Substitutions in a nanobody against a cyanophage beta-barrel protein

The starting design was a nanobody (VHH) of 118 residues, modeled against strands and loops of a cyanophage outer membrane protein-like beta-barrel domain-containing protein. All structures and outcomes here were computed rather than measured, so every effect on binding is a prediction.

Target sequence: MILKGIAATAATLALSGPALAGPFYANFERNDGFVGSQHGGAINELHVGVDGKLAENVSAYAQAGPAYLQPSSGDGDTQFSGKAGASVAISDSLGAYGEVSFLTGDDDASYGIKTGLRYDF

Starting nanobody: QVQLVETGGGLVQPGGSLKLSCAASGSIDSGYLLGWYRQAPGKQRELVATMFGKRIPYSEDSVKGRFTISRDNAKNTVYLQMNSLKPEDTAVYYCNALNLFSGPANYWGQGTQVTVSS

Here is the predicted structure of the unmutated complex.
Amino acid sequence: MILKGIAATAATLALSGPALAGPFYANFERNDGFVGSQHGGAINELHVGVDGKLAENVSAYAQAGPAYLQPSSGDGDTQFSGKAGASVAISDSLGAYGEVSFLTGDDDASYGIKTGLRYDF
Amino acid sequence: QVQLVETGGGLVQPGGSLKLSCAASGSIDSGYLLGWYRQAPGKQRELVATMFGKRIPYSEDSVKGRFTISRDNAKNTVYLQMNSLKPEDTAVYYCNALNLFSGPANYWGQGTQVTVSS
């Protein structure tokens, strides 16, 4: 229950900033998973999102929509997914970023948190 | 992190039945495709059955009608019910959990031997 609220909270925070007043976008993404060299299945996500700047050095986005989970063999399953993230330019060469994500399910939803640093030489 | 442990293998006569269990030591959420694979001596590992969530079981043609994958979320356990066993079903059976959502994760159990012999 609390974990399901994390994704909703993150989406709310991403949409509450004044710099996130930009136009909507559509995004399609497919992630294929392999068991060894054998294709196991894929998730296909079709999202509508918003993005923008929260500050001169901070960009953010939020997106959500249907997700189709497709095994390589057999029937697929349609669920709902979303993500929200931000990036910060720490200096001309160094940036940081993070993203939270969710995927609905019949019982337990799936959540993800991704963070990273980027240095341009 | 997910760890998988298979049990329930053994020696059985043709026509017999076995039920394999795969206990998971971690949360298996909506992002996982669950599967049973088998590997006979000298052969490549092959898919036997898959399940996404609790509702959509699938069995390959060679075992369709005889093998059924199922899941008990309360016990965090995946099963393979094997009926009408044949000598060609002799193999090591492996449980697999493939995450398709929150990053690359592909978990295997150690395998359990099933031997069908008169």

Residues are numbered sequentially along each chain, without an antibody numbering scheme. The binder's CDR3 lay across the strands, with Leu98 on the target's Gly33 to Val35, Leu100 near its Ile43, and Phe101 reaching its Leu103. CDR1 hydrogen-bonded around the target's Ser110, while CDR2 met the acidic loops that hold the target's Asp77, Asp106 and Asp107.

Round 1 modified the binder through F101L, and its predicted affinity fell sharply. The binder's Phe101 had rested on the target's Ile43, Ser101, Phe102, Leu103 and Ser110. With leucine, no reliable pose emerged. Hydrophobicity alone seemed insufficient, perhaps because this patch needs the breadth of a flat ring.

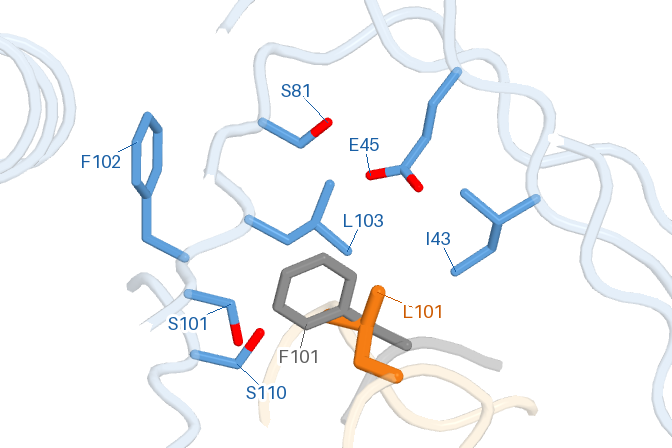
F101L near the target's Ile43, Leu103 and Ser110, with the old side chain gray, the new one orange and target residues blue. Here and below, any dashes link polar atoms that lie close in one sampled model; only those that persist from model to model count as bonds in the text.

When D29L was introduced in round 2, the predicted verdict was severe impairment. Asp29 in CDR1 had lain against the target's Asp108 to Ser110 and hydrogen-bonded to Ser110. Leucine cannot make that side-chain bond and probably suited this polar edge poorly, though the variant could not be placed with confidence.

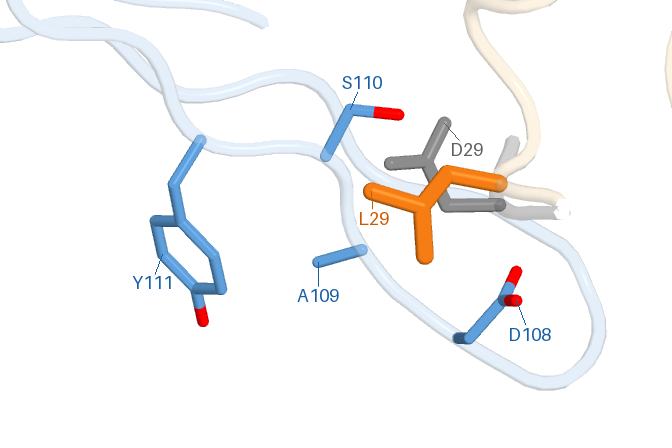
D29L beside the target's Asp108, Ala109 and Ser110.

With K54Y in place in round 3, the binder appeared to underperform the running best, still the starting design. Lys54 in CDR2 had formed a salt bridge with the target's Asp107. Tyrosine instead leaned on the target's Asp106 and Asp107 and hydrogen-bonded to Asp108. These neutral contacts apparently did not repay the loss of a positive charge beside so acidic a loop.

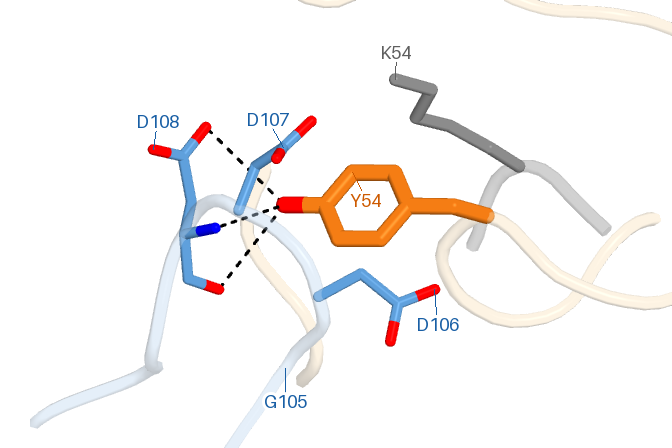
K54Y at the target's Asp106, Asp107 and Asp108.

Carrying L100Y in round 4, the binder was predicted to interact far more weakly than the running best. Its Leu100 had fitted against the target's Gly33, Gly41, Ala42 and Ile43, with a backbone hydrogen bond to Asn31. The tyrosine variant had no dependable pose, possibly because a long, rigid ring could not lie so close to the strands.

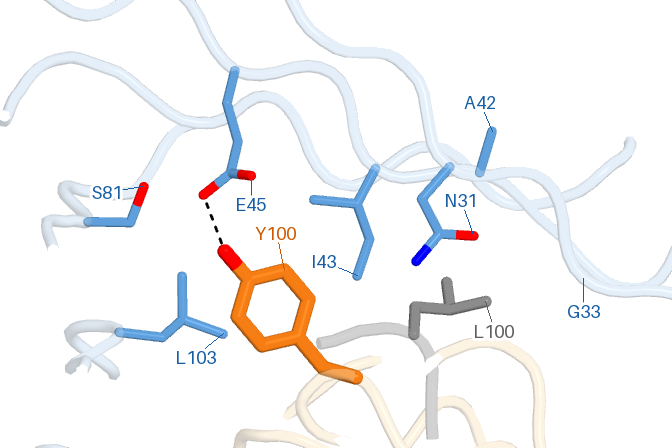
L100Y among the target's Asn31, Gly33, Ala42 and Ile43.

With L33W in round 5, the binder likely ranked far below the running best. Leu33 in CDR1 had sat on the target's Gly40. A glycine can leave room for a bulky neighbor, but tryptophan gave no convincing pose and may have overfilled the space.

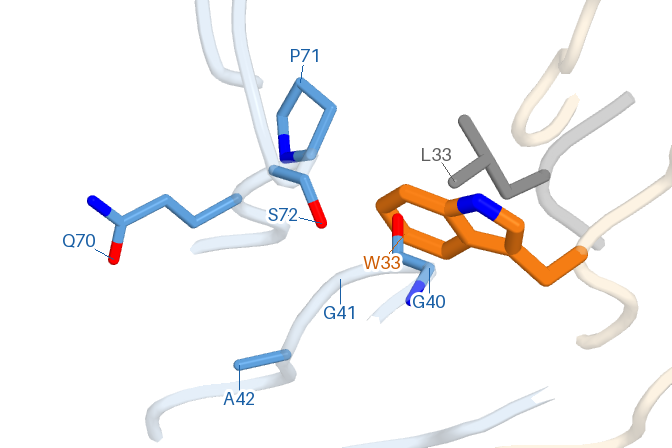
L33W near the target's Gly40 and Pro71.

Round 6 altered the binder through D29S, and its computed affinity dropped steeply. Serine kept the hydrogen bond to the target's Ser110 but left Asp108 and Ala109, while the binder's Ser30 and Gly31 added bonds to Ser110. The contacts did not readily explain so large a loss. Since leucine had also fared badly, aspartate's particular shape or charge may matter.

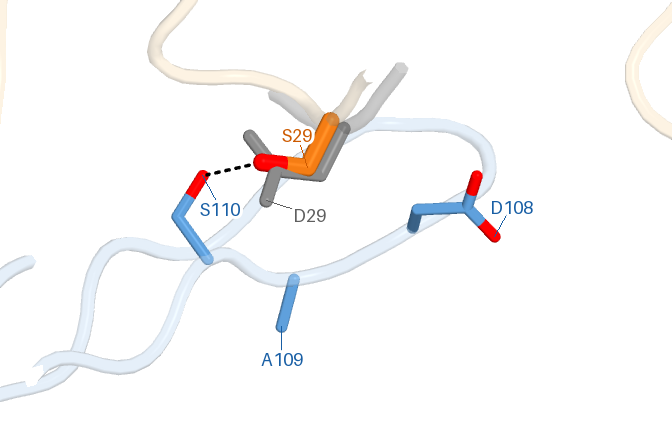
D29S beside the target's Asp108, Ala109 and Ser110.

When L100N was introduced in round 7, binding was predicted to suffer heavily. Asparagine is close to leucine in size, yet no credible pose replaced the binder's fit against the target's Gly33 and Ile43. Burying a polar amide on this largely nonpolar surface was probably costly.

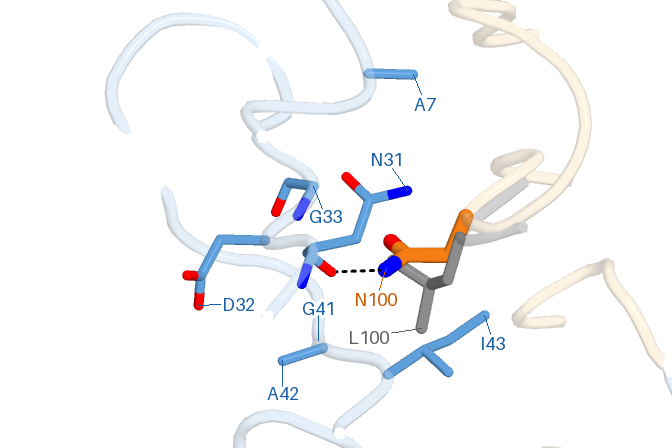
L100N near the target's Asn31, Gly33 and Ile43.

With I56T in place in round 8, the binder was predicted to outbind the running best. Ile56 in CDR2 had touched the target's Asp75 and Asp77, whereas threonine touched only Asp77. The binder's Ser30 also gained a hydrogen bond to the backbone of the target's Asp108. A smaller, more polar residue plausibly suited the acidic loop better. I56T was carried forward.

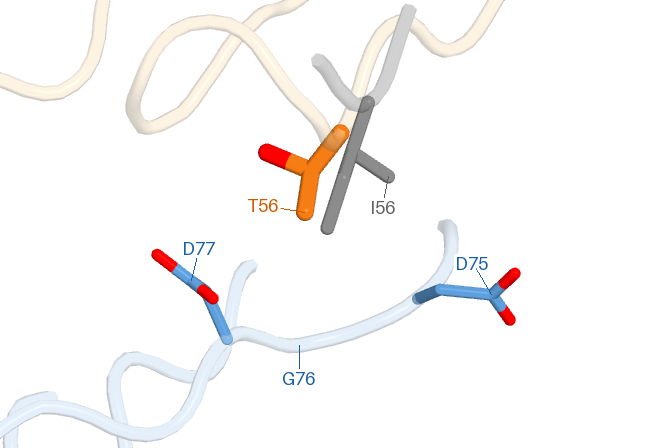
I56T at the target's Asp75, Gly76 and Asp77.

Carrying R55I, L98R and L100P in round 9, the binder formed a much weaker predicted interaction than the running best. Its Arg55 had paired with the target's Asp106, Leu98 had covered the target's Gly33 to Val35, and Leu100 had bonded to the target's Asn31. No trustworthy pose remained. Losing a salt bridge, putting charge on a nonpolar patch and stiffening the backbone with proline could each have contributed.

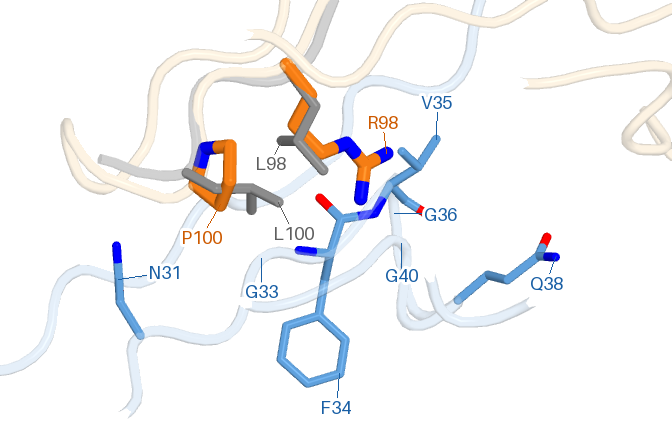
L100P and L98R laid onto the earlier design's pose, near the target's Asn31, Gly33, Phe34 and Val35.

With L100D in round 10, the binder likely ranked well beneath the running best. The variant could not be positioned reliably. A carboxylate in place of the binder's leucine would have to shed water against the target's Gly33, Ala42 and Ile43, with no evident charge partner.

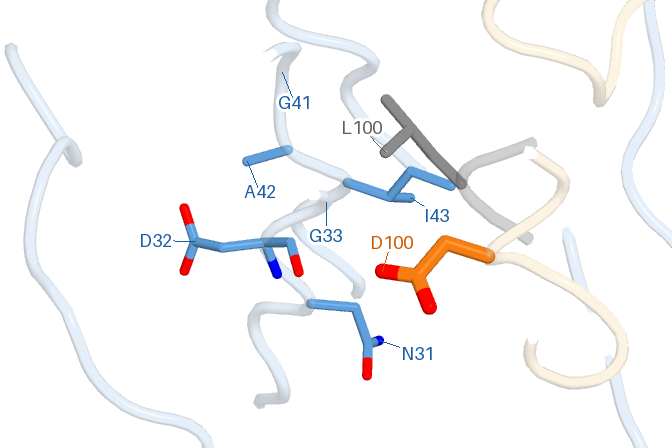
L100D near the target's Gly33, Ala42 and Ile43.

Round 11 changed the binder through S102I, and its predicted affinity held about steady. Ser102 in CDR3 had only grazed the target's Ser110 to Gly112. Isoleucine settled onto the target's Tyr111 and Gly112, but the binder's Arg55 stopped packing against the target's Asp106. The added nonpolar contact brought no clear benefit, and serine stayed.

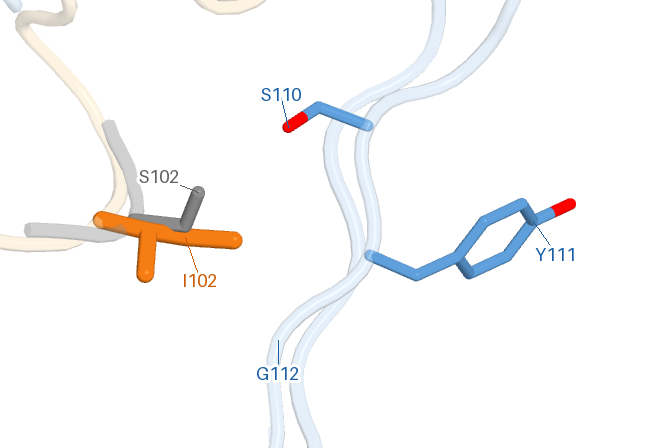
S102I beside the target's Ser110, Tyr111 and Gly112.

When L100N was introduced again in round 12, now alongside I56T, the predicted verdict was again severe impairment. No reliable pose was found, suggesting that the change in CDR2 could not offset losing the binder's nonpolar contact with the target's Gly33 and Ile43.

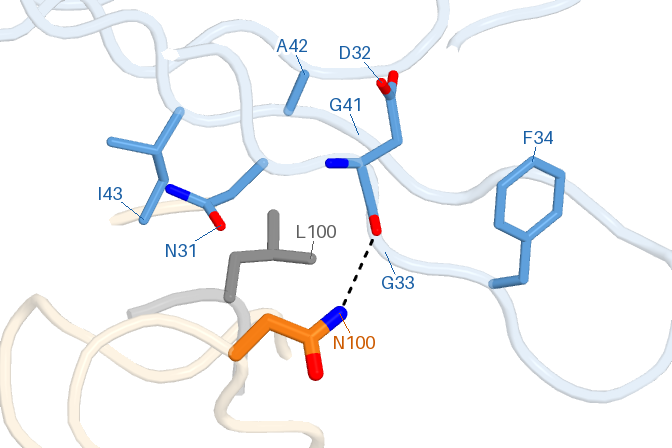
L100N among the target's Asn31, Gly33, Gly41 and Ile43.

With F101H in place in round 13, the binder appeared to underperform the running best. Histidine kept phenylalanine's contacts with the target's Ser101 to Leu103 and added a hydrogen bond to Ser110, but lost Ile43. Unlike leucine earlier, it retained a pose. A flat ring therefore seemed useful, with the larger, less polar phenylalanine the better fit.

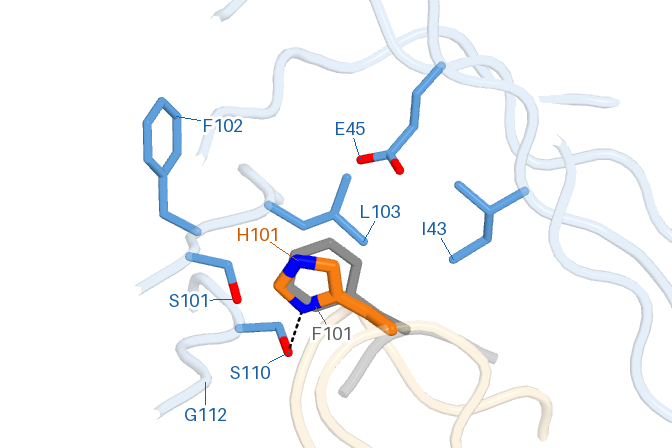
F101H near the target's Ile43, Leu103 and Ser110.

Carrying G103N in round 14, the binder was predicted to interact more strongly than the running best. Gly103 in CDR3 had made no lasting contact, whereas asparagine hydrogen-bonded to the backbone of the target's Tyr111. The binder's Ser102 also bonded to the target's Ser101, and its Ser30 packed against the target's Leu103. The new polar links may have steadied CDR3 on the strands. G103N was kept together with I56T.

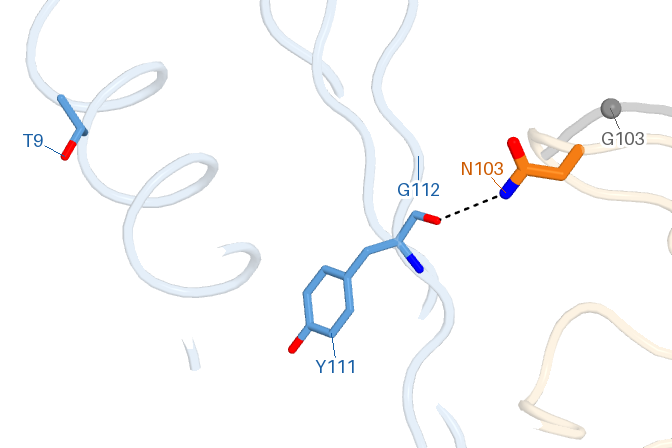
G103N beside the target's Tyr111 and Gly112.

With F52Y in round 15, the binder likely ranked alongside the running best. Phe52 in CDR2 had rested on the target's Leu69 and Pro71. Tyrosine kept Leu69 and traded Pro71 for Asp77 and Gln79, while the binder's Ser102 and Asn103 lost their hydrogen bonds. Gains and losses may have canceled, and phenylalanine was retained.

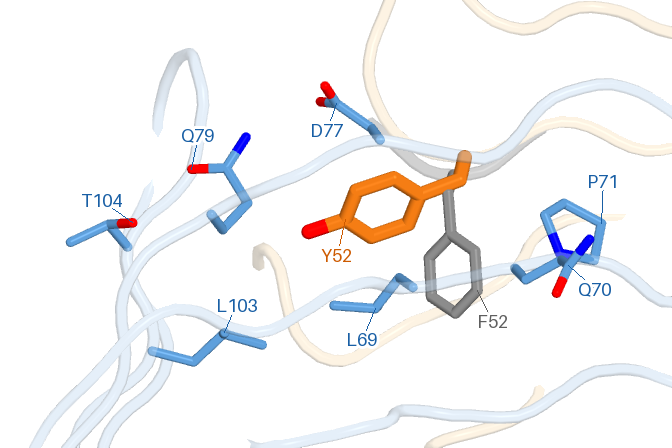
F52Y near the target's Leu69, Pro71, Asp77 and Gln79.

Round 16 modified the binder through G31P, F101W and N103F, and its predicted affinity fell sharply. Pro31 packed on the target's Leu103, which glycine had only brushed. Trp101 kept the old ring's contacts, reached the target's Tyr111 and hydrogen-bonded to its Glu45. However, Phe103 lost asparagine's bond to the target's Tyr111, and the binder's Asp29 left the target's Ser110 for a place near the like-charged Asp106. Either change might have hurt, but no single substitution could be blamed.

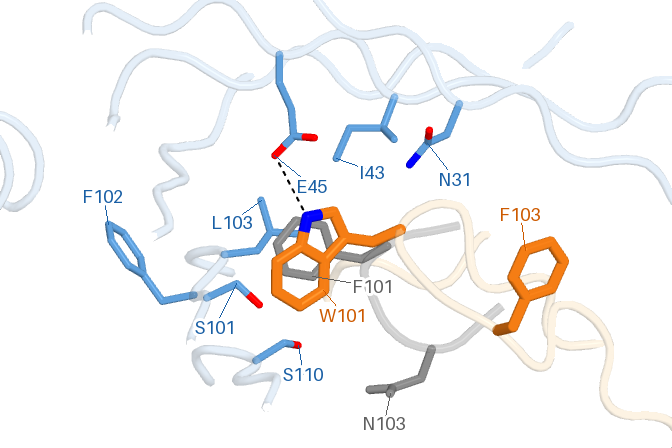
F101W and N103F with the target's Ile43, Glu45, Leu103 and Ser110.

When S30N, R55N and Y58L were introduced in round 17, the computed verdict was a large impairment. The binder's Ser30 had bonded to the backbone of the target's Leu103, Thr104 and Ser110, and asparagine kept only Thr104. Asn55 gave up arginine's salt bridges to the target's Asp77 and Asp106, and Leu58 held the target's Gly74 but lost Ser73. The binder's Lys54 also parted from the target's Asp107. The combined loss of polar anchors was the probable cause.

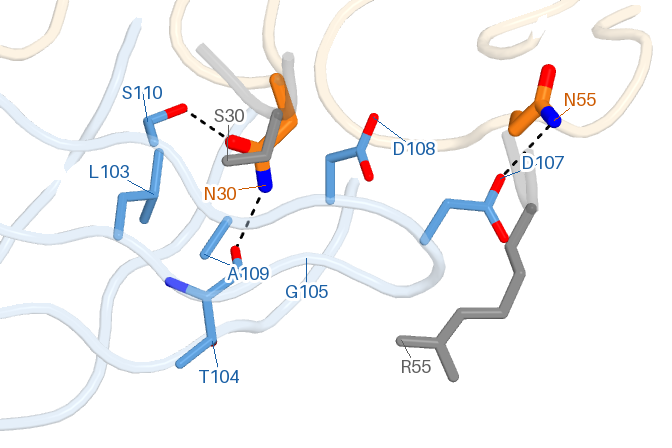
S30N and R55N with the target's Leu103, Thr104, Asp107 and Ser110.

With N96T, L98H and S102D in place in round 18, the binder was predicted to trail the running best by a wide margin. Asp102 exchanged serine's bond to the target's Ser101 for a salt bridge with its Lys114. However, Thr96 and His98 both lost the target's Val35, and the binder's Phe101 slipped off the target's Ile43. The new charge pair apparently could not make up for the poorer packing, though the substitutions were not tested separately.

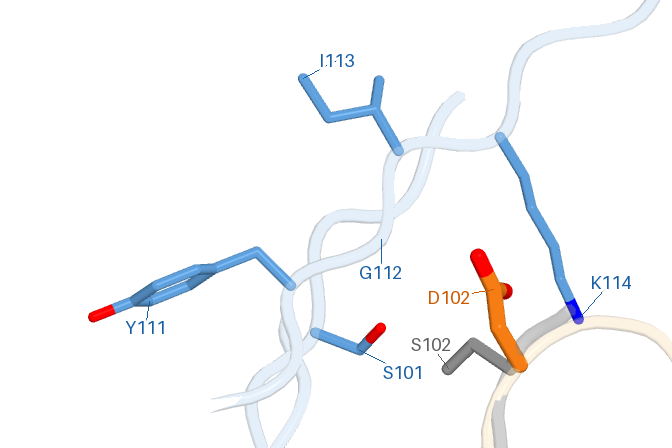
S102D near the target's Ser101 and Lys114.

Carrying G53T, L100I and N106E in round 19, the binder formed a stronger predicted interaction than the running best. Thr53 in CDR2 packed against and hydrogen-bonded to the target's Asp77, where glycine had made no stable contact. Ile100 stayed on the target's Gly33, Gly41 and Ile43 and added packing on Asn31 and Asp32, but lost Ala42 and the backbone bond to Asn31. Glu106, like the asparagine before it, only skimmed the target's Phe34 to Gly36. The binder's Lys54 gained a backbone bond to the target's Asp106, while its Asp29 and Ser30 let go of the target's Asp108. A firmer CDR2 hold may have helped, but the credit belonged to the set, and all three were kept.

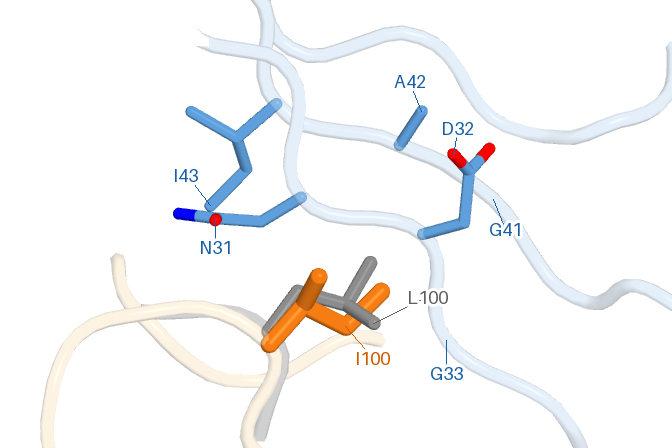
L100I among the target's Asn31, Asp32, Gly33, Gly41 and Ile43.

The best design overall carried G53T, I56T, L100I, G103N and N106E. Its modeled interface was confident, and it was predicted to bind far better than the starting design.

Final nanobody: QVQLVETGGGLVQPGGSLKLSCAASGSIDSGYLLGWYRQAPGKQRELVATMFTKRTPYSEDSVKGRFTISRDNAKNTVYLQMNSLKPEDTAVYYCNALNIFSNPAEYWGQGTQVTVSS

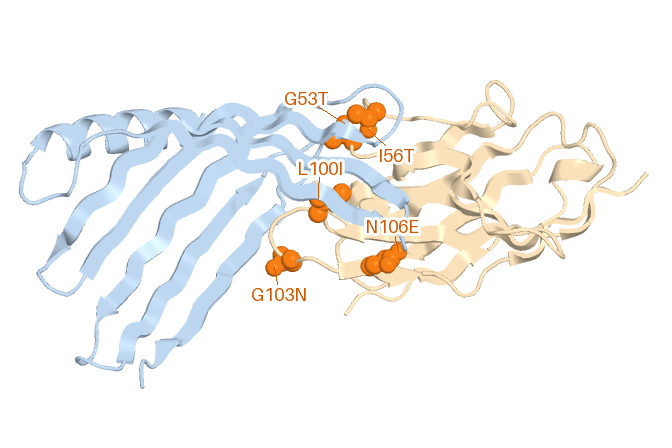
The final complex, with the target pale blue, the binder pale orange and the side chains that differ from the start as orange spheres.

Against the target's strands, the predictions favored a close nonpolar fit. That meant phenylalanine at binder position 101, spanning the target's Ile43 and Leu103, and leucine or isoleucine at 100, over its Gly33 and Gly41. The best design also kept the binder's Leu33 and Leu98 on the strands, with Tyr37, Asn96 and Trp108 around the target's Val35.

Around that core, the predictions favored polar side chains. These were the binder's Asp29 and Ser30 near the target's Ser110, and asparagine at 103 for the backbone of the target's Tyr111. The acidic loops were best met by positive charges at binder positions 54 and 55 and threonines at 53 and 56, although the evidence for 53 and 55 came only from combined substitutions. Positions 52 and 102 tolerated tyrosine and isoleucine, respectively, without clear gain.

The predictions argued against polar, charged or bulky aromatic residues at binder position 100, smaller side chains at 101, tryptophan at 33, replacing Asp29 with leucine or serine, and trading away the salt bridges of CDR2.